Researcher: The target is a DUF2188 domain-containing protein from Caulobacter: MRNVFVVSPFDGGWCVKVASTGEVLFFDTGGQAERRARALASEARATFGEAEVWIHDAAGRLVGRWVDDRYEIVADPGEAVAA

The starting binder is an antibody Fv: VH: EVQLVESGGGLVQPGGSLRLSCAASGFTFSLGASNWVRQAPGKGLEWVGEIKDLGPIITTHYAESVKGRFTISRDDSKNSLYLQMNSLKTEDTAVYYCARNIYELDSSGRPYERFYPWGQGTTVTVSS VL: DIVMTQTPLSLSVTPGQPASISCKSSQAIINLPGLGGFNWVLQKPGQSPQRLIYEASNRDSGVPDRFSGSGSGTDFTLKISRVEAEDVGVYYCMQRWYGLTFGQGTKLEIK

Backbone model:
Amino acid sequence: MRNVFVVSPFDGGWCVKVASTGEVLFFDTGGQAERRARALASEARATFGEAEVWIHDAAGRLVGRWVDDRYEIVADPGEAVAA
Amino acid sequence: EVQLVESGGGLVQPGGSLRLSCAASGFTFSLGASNWVRQAPGKGLEWVGEIKDLGPIITTHYAESVKGRFTISRDDSKNSLYLQMNSLKTEDTAVYYCARNIYELDSSGRPYERFYPWGQGTTVTVSS
Amino acid sequence: DIVMTQTPLSLSVTPGQPASISCKSSQAIINLPGLGGFNWVLQKPGQSPQRLIYEASNRDSGVPDRFSGSGSGTDFTLKISRVEAEDVGVYYCMQRWYGLTFGQGTKLEIK
């Protein structure tokens, strides 16, 4: 199973959605959420071989991905959440 | 108070079908993962399957022993989770539980507490 | 998939004495913060299961502090510093990263 950690806005804050477990983690800021998602992805990659972090902006649009510690900008932001 | 209540269990012949329900109260079925777990008489806990809602993406996964025979679904308007069981076998005899992560919301709709409740179980007996 | 092996499968303990239950997994289980990856679950007689410990070491709400969990990788331990009569039941280790996988259970009895 692909290990994806989705960073997106939530009413009044930010969250990390965990595709493998279905857990939702809550944070005050997008920066906190992104830092946590990257730490989780690093551990998942070390154990399971791969992981990604999907970054949404404040409007809920996918704007980038962390893949193997490289950040890829999404040229045409579209769906609010994808996995 | 947060509760999960299973229903729909009963006696059924091999090859038959049954649909189990898990009704939630004190919260709504939203983001997260819901699981069905069963326990055969005198045995340990065995995972049956899951449904995860990561909006807008919904995924299901099943234990190999039930794959192709069981289907998990949900109905948000009834705040309910279902397990459709087809082609039932005697080894499917068990108490069936639902369990899931739950987030309590404040007045602004922000989650502030996490729980992992289990239901009380519903008994399925498959015998001739 | 992942196999979870508990030892012992049965414990008989004098009230007030400590108890310890071990769980080994066939592959590493990472307890990622906030994810609830490795868990301990208690099923008291005639009751449904209830979560005790998540993320290997965090007590669930309402769980007495005489329960503690530890471990990482493939080796995990649940300890009860002072067993009481209400602690009777079957204890299961459980992983929840890819579905749920349970150990065989450890039955705790009062001597």
């Amino acid at each position: 199973m692909r290990n994806v950690f989705v960073v997106s806005p939530f009413d009044g804050g930010w969250c990390v959605k965990v595709a493998s477990t279905g857990e939702v983690l809550f944070f005050d800021t997008g920066g906190q959420a992104e830092r946590r998602a990257r730490a989780l992805a690093s551990e998942a990659r070390a154990t399971f071989g791969e992981a990604e972090v999907w970054i949404h902006d404040a409007a809920g649009r996918l704007v980038g991905r962390w893949v193997d510690d490289r950040y890829e900008i999404v040229a045409d932001p579209g769906e609010a959440v994808a996995a | 108070e947060v509760q999960l209540v299973e229903s729909g269990g009963g006696l059924v012949q091999p090859g038959g079908s049954l649909r189990l329900s898990c009704a939630a109260s004190g919260f709504t079925f939203s983001l997260g993962a819901s699981n069905w777990v069963r326990q055969a008489p005198g045995k340990g806990l065995e995972w049956v399957g899951e449904i995860k809602d990561l909006g807008p993406i919904i995924t299901t996964h099943y234990a190999e022993s039930v794959k192709g025979r069981f289907t998990i679904s949900r109905d948000d308007s009834k705040n309910s989770l279902y397990l459709q069981m087809n082609s039932l076998k005697t080894e499917d005899t068990a108490v069936y539980y639902c369990a899931r992560n739950i987030y309590e919301l404040d007045s602004s709709g922000r989650p502030y507490e996490r729980f992992y409740p289990w239901g009380q179980g519903t008994t399925v007996t498959v015998s001739s | 998939d992942i196999v979870m092996t508990q030892t012992p499968l049965s414990l008989s303990v004098t009230p007030g004495q400590p108890a310890s239950i071990s769980c080994k997994s066939s592959q590493a289980i990472i307890n990622l913060p906030g994810l609830g990856g490795f868990n301990w679950v208690l099923q008291k007689p005639g009751q449904s299961p209830q979560r005790l410990i998540y993320e290997a070491s965090n007590r669930d709400s309402g769980v007495p502090d005489r329960f503690s969990g530890s471990g990482s990788g493939t080796d995990f331990t649940l300890k009860i510093s002072r067993v009481e009569a209400e602690d009777v039941g079957v204890y299961y280790c459980m992983q929840r990263w890819y579905g749920l996988t349970f150990g065989q259970g450890t039955k705790l009895e009062i001597k």

Where do they meet?

Modeller: Mainly along target strands carrying Glu23, Val24 and Phe26, the Ser20 turn, and a helix bearing Leu40, Thr47 and Phe48. Binder residues are labelled heavy or light and numbered sequentially along each chain; unlabelled residues are the target's. Every structure and outcome here comes from computation, not an assay.

Researcher: The first candidate pairs heavy S108G with light G34N. Heavy Ser108 has no steady contact, and light Gly34 grazes Glu23 and Leu25. What happens to complex formation?

Modeller: It is predicted to be disfavoured, with some doubt, so the start remains the running best. No reliable pose emerges; the light loop may need glycine's flexibility.

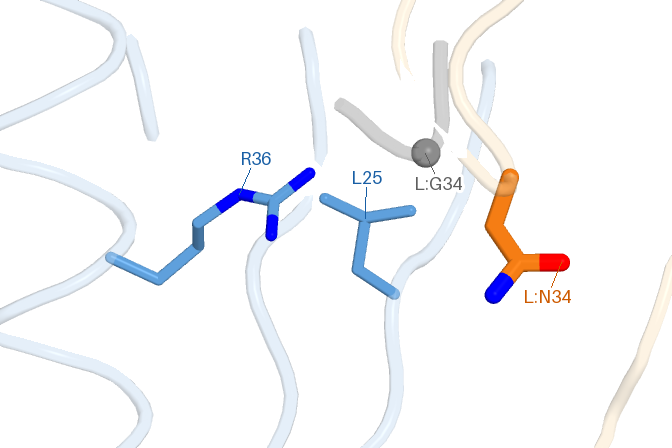
Light G34N near Leu25 and Arg36, with the old side chain gray, the new orange and target residues blue. The close-ups each come from a single predicted structure, whose polar contacts are dashed; a bond that most other predictions lack is treated as absent in the text.

Researcher: Light Arg96 forms a salt bridge with Glu23, and light Tyr98 rests against Met1 and Phe48. What are light R96Q and Y98G likely to do to binding?

Modeller: Likely diminish it greatly, with no dependable pose predicted. Losing the positive charge, loosening the loop with glycine, or both could be responsible.

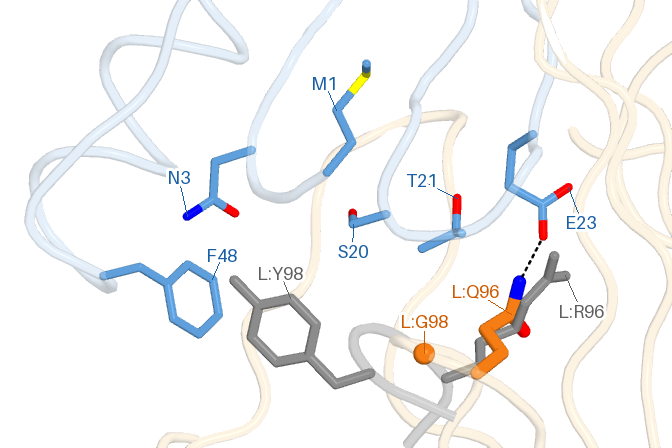
Light R96Q and Y98G near Met1, Glu23 and Phe48.

Researcher: Heavy Pro56 makes no lasting contact, while light Ile30 leans on Thr47. How does heavy P56I with light I30K rank against the running best?

Modeller: The running best is predicted to bind far more strongly. The candidate cannot be placed reliably. Lysine may suit this largely nonpolar helix patch poorly, and removing proline could reshape the heavy loop.

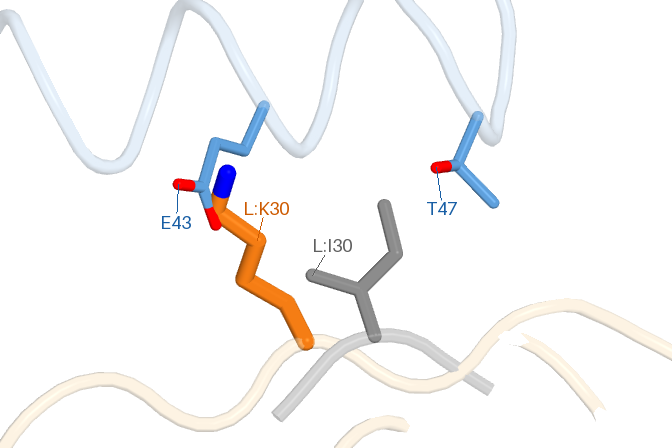
Light I30K, overlaid on the earlier pose, near Glu43 and Thr47.

Researcher: Heavy Arg110 and Arg114 form salt bridges with Asp28 and Glu23, respectively. Which way do heavy R110K and R114K shift affinity?

Modeller: Downward; predicted affinity drops sharply, and the pose is uncertain. Lysine keeps the charge, so arginine's reach or forked hydrogen-bonding group may matter at one or both positions.

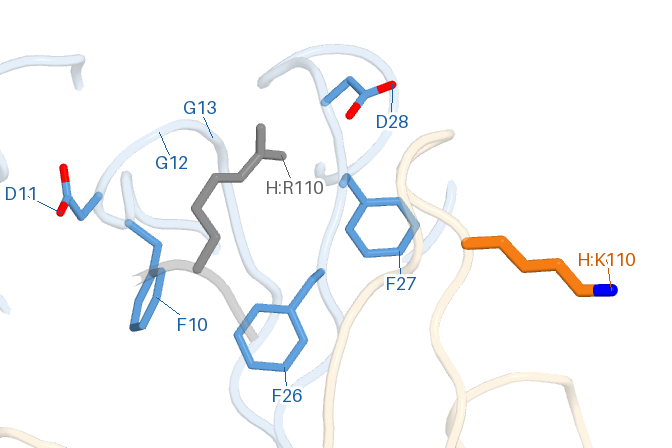
Heavy R110K, overlaid on the earlier pose, near Phe26 and Asp28.

Researcher: Neither heavy Tyr112 nor light Gly36 touches the target consistently. How do heavy Y112L and light G36D affect complex formation?

Modeller: It is predicted to be favoured, and both substitutions carry forward. Light Asp36 gains a backbone hydrogen bond to Glu23, although their negative charges sit close and heavy Tyr103 loses its own bond to Glu23. The new bond may anchor the loop, but neither substitution is assessed alone.

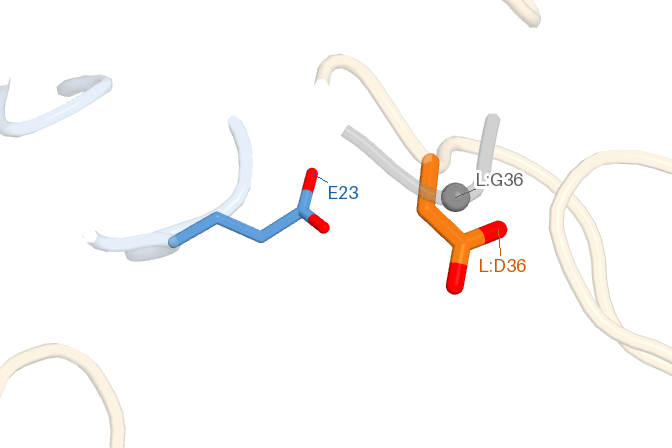
Light G36D beside Glu23.

Researcher: Heavy Ala33 lies against Gly22, their backbones hydrogen-bonded, and light Pro33 makes a backbone hydrogen bond to Arg36. What might heavy A33Y and light P33L do to binding?

Modeller: They are expected to diminish it severely, leaving no convincing pose. Tyrosine may crowd that close backbone approach, while leucine lacks proline's rigidity.

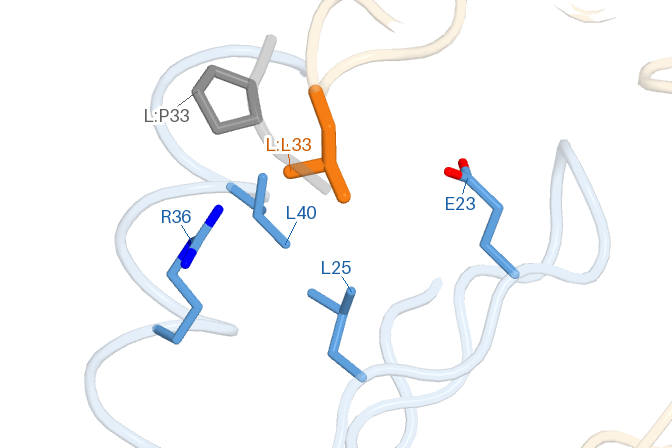
Light P33L near Leu25, Arg36 and Leu40.

Researcher: Light Ile30 now contacts Ala44, Thr47 and Phe48, and light Asp36 bonds to Glu23. How does light I30P with D36G rank?

Modeller: The running best has the stronger predicted binding. Light Pro30 retains only Phe48, and light Gly36 loses the Glu23 bond. Those losses plausibly outweigh a new backbone hydrogen bond from heavy Leu54 to Lys17.

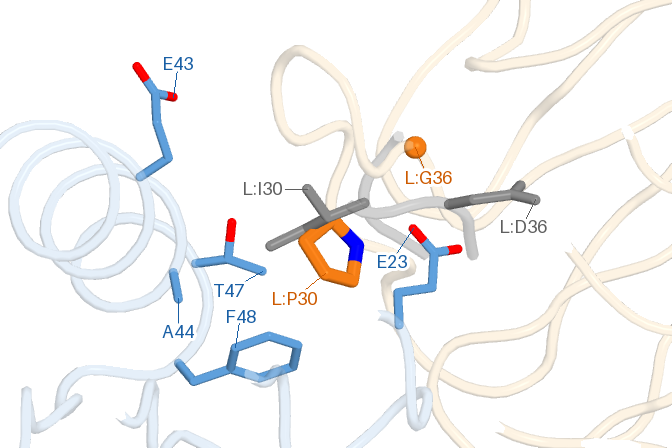
Light I30P and D36G near Glu23, Thr47 and Phe48.

Researcher: Heavy Tyr103 covers Val24 and Phe26 and hydrogen-bonds to Val24's backbone; light Asp36 holds Glu23. Where do heavy Y103L and light D36Q send affinity?

Modeller: Downward, in the prediction. The pose shifts: heavy Leu103 bonds through its backbone to Glu23 and Val24, light Gln36 disengages, and heavy Arg110 and Arg114 lose their salt bridges. The aromatic ring may help align that loop along the strand.

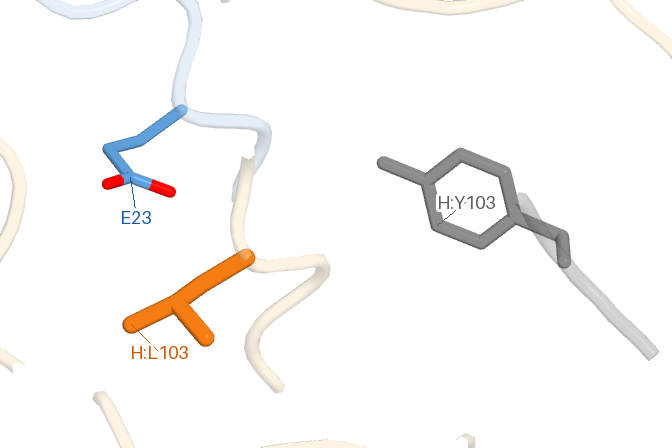
Heavy Y103L beside Glu23, with the old binder overlaid on the new pose.

Researcher: Light Arg96 now bonds to Thr21's backbone, and light Trp97 nestles against Ser20, Thr21 and Phe48. What do light R96L and W97Q mean for complex formation?

Modeller: It is predicted to be strongly disfavoured, without a trustworthy pose. Leucine's side chain cannot donate that hydrogen bond, and glutamine probably cannot replace the broad ring spanning turn and helix.

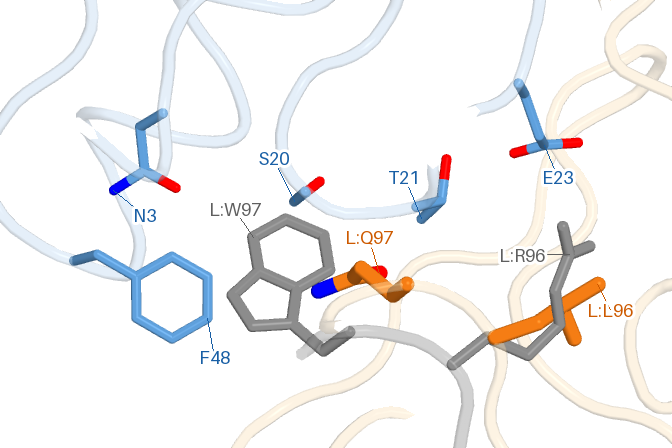
Light R96L and W97Q, overlaid on the earlier pose, near Ser20, Thr21 and Phe48.

Researcher: Heavy Asn101 only brushes Gly22 and Glu23, and heavy Glu104 has no regular partner. What are heavy N101D and E104I likely to do to binding?

Modeller: Enhance it, the prediction says, so both join the running best. Heavy Asp101 just grazes Thr21 and Glu23, and heavy Ile104 makes no steady contact. The contacts do not explain this gain.

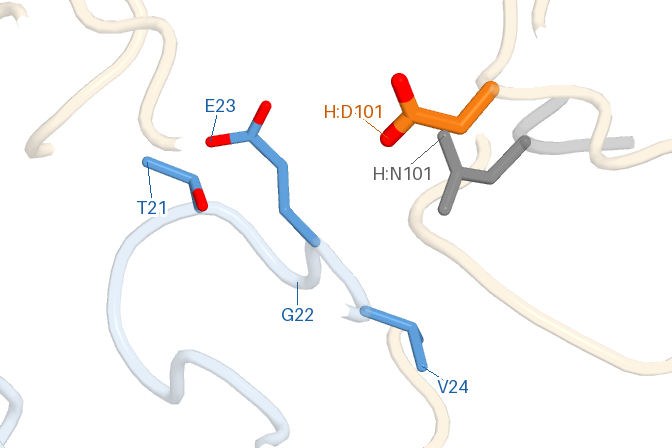
Heavy N101D near Thr21, Gly22 and Glu23.

Researcher: Heavy Arg114 pairs with Glu23, and light Pro33 bonds to Arg36. Which binds more strongly, the running best or heavy R114T with light P33Y?

Modeller: The running best, by a wide predicted margin. The candidate has no settled pose. Threonine cannot form the salt bridge, and replacing proline may disturb the backbone facing Arg36.

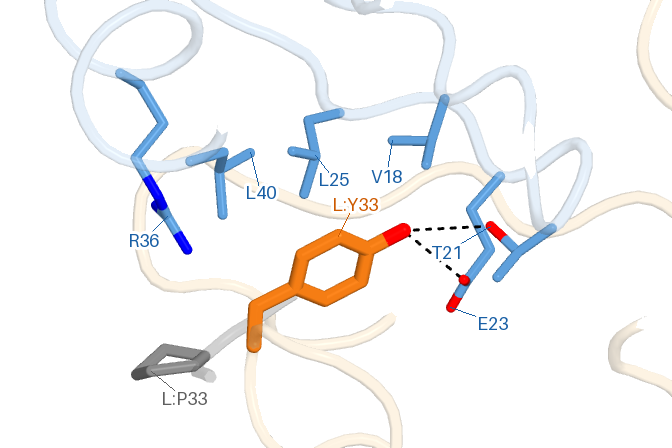
Light P33Y near Leu25, Arg36 and Leu40.

Researcher: Light Gly37 has no stable contact; light Tyr98 now touches Arg2 and Phe48 and hydrogen-bonds to Asn3. Which way do light G37I and Y98N move affinity?

Modeller: Upward; predicted affinity rises, and both are kept. Light Asn98 hydrogen-bonds to Arg2 and pairs backbones with Ser20, while light Ile37 skims Thr21. Light Leu32 gains Phe5, and light Leu35 gains Glu23 and Leu25. Both light loops may seat better, through either substitution or both.

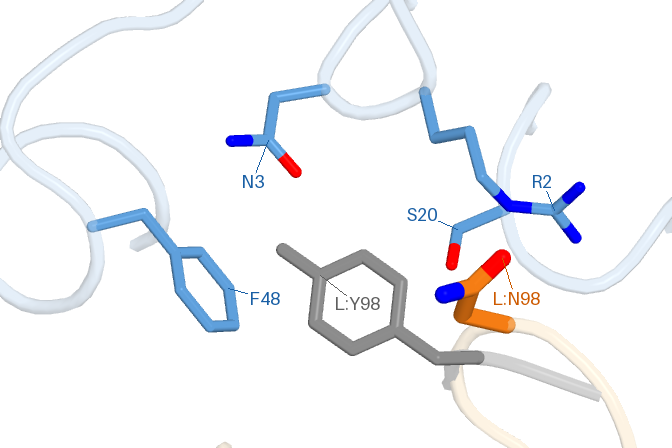
Light Y98N near Arg2, Asn3, Ser20 and Phe48.

Researcher: Light Pro33 bonds to Arg36, and light Asn98 to Arg2 and Ser20. How does complex formation fare with light P33A and N98D?

Modeller: It is predicted to be heavily disfavoured, with no clear pose. Aspartate might attract Arg2, but losing asparagine's hydrogen-bond donor or proline's constraint could cost more.

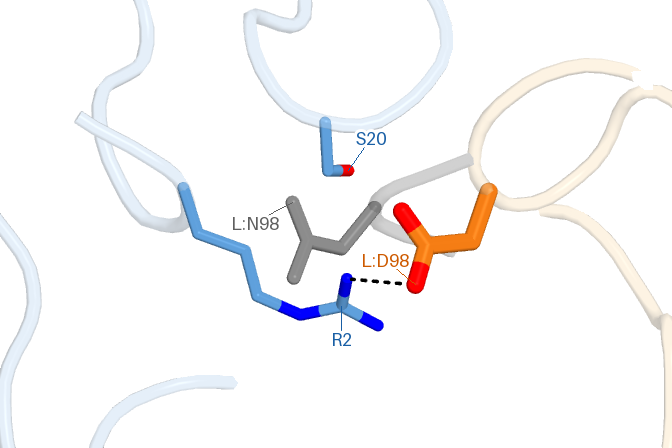
Light N98D near Arg2 and Ser20.

Researcher: What are heavy R114D and light N98H likely to do to binding, given that the arginine holds Glu23 and the asparagine Arg2 and Ser20?

Modeller: Diminish it markedly, as modelled. The pose shifts, heavy Asp114 loses steady contact, and heavy Tyr103 no longer rests on Val24. Light His98 keeps Arg2 but loses the Ser20 bond. Repulsion between the new aspartate and Glu23 plausibly contributes.

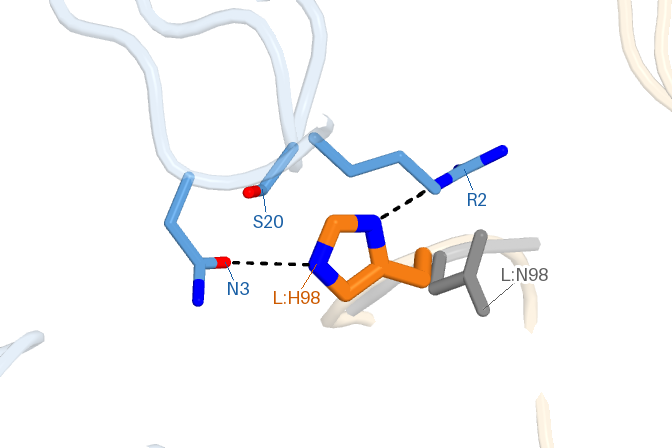
Light N98H near Arg2, Asn3 and Ser20.

Researcher: Light Trp97 hydrogen-bonds to Ser20 and lies across it, Thr21 and Phe48; light Gly99 brushes Arg2 and Ser20. How does light W97L with G99S rank?

Modeller: The running best is predicted to bind more strongly. Light Leu97 keeps only Phe48, light Ser99 grazes Arg2, and light Asn98 loses its Ser20 bond. Leucine seems too small to reach both helix and turn.

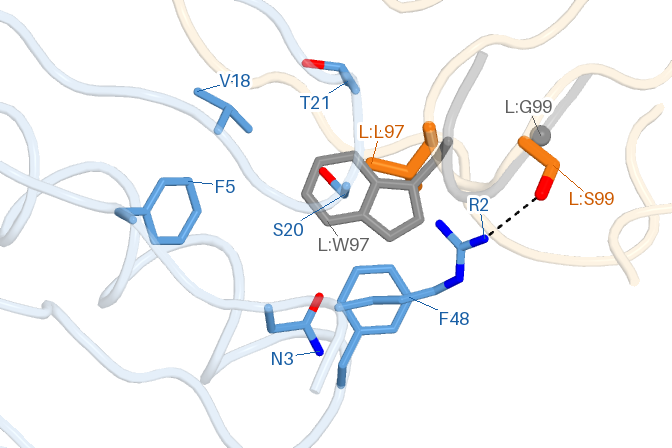
Light W97L and G99S near Arg2, Ser20, Thr21 and Phe48.

Researcher: Which design ranks highest overall?

Modeller: The one carrying heavy N101D, E104I and Y112L with light G36D, G37I and Y98N. Its interface is confidently modelled, and its predicted binding is far better than the start's: VH: EVQLVESGGGLVQPGGSLRLSCAASGFTFSLGASNWVRQAPGKGLEWVGEIKDLGPIITTHYAESVKGRFTISRDDSKNSLYLQMNSLKTEDTAVYYCARDIYILDSSGRPLERFYPWGQGTTVTVSS VL: DIVMTQTPLSLSVTPGQPASISCKSSQAIINLPGLDIFNWVLQKPGQSPQRLIYEASNRDSGVPDRFSGSGSGTDFTLKISRVEAEDVGVYYCMQRWNGLTFGQGTKLEIK

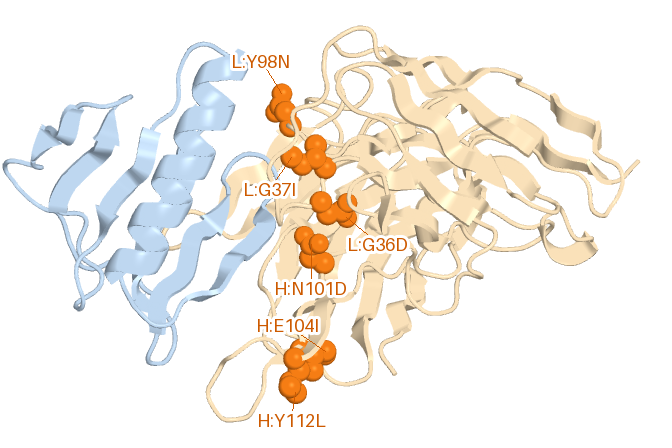
The final complex, with the target pale blue, the binder pale orange and side chains differing from the start as orange spheres.

Researcher: What does this target want from a binder?

Modeller: Substitutions come in pairs, so individual preferences are inferred. On the heavy chain, the predictions favour aromatic Tyr103 over target Val24 and Phe26, with arginines at 110 and 114 meeting target Asp28 and Glu23.

They favour nonpolar light Ile30, Leu32 and Leu35 against the helix and neighbouring strands, with light Pro33 and Asp36 presenting backbone groups to Arg36 and Glu23. At the turn, they prefer light Arg96 as a hydrogen-bond donor, the large ring of light Trp97, and a small neutral amide in light Asn98. Heavy Asp101, Ile104 and Leu112 and light Ile37 accompany gains despite little direct contact.

The predictions argue against replacing those arginines or light Pro33, shrinking heavy Tyr103 or light Trp97, adding bulk at heavy 33, or placing lysine or proline at light 30.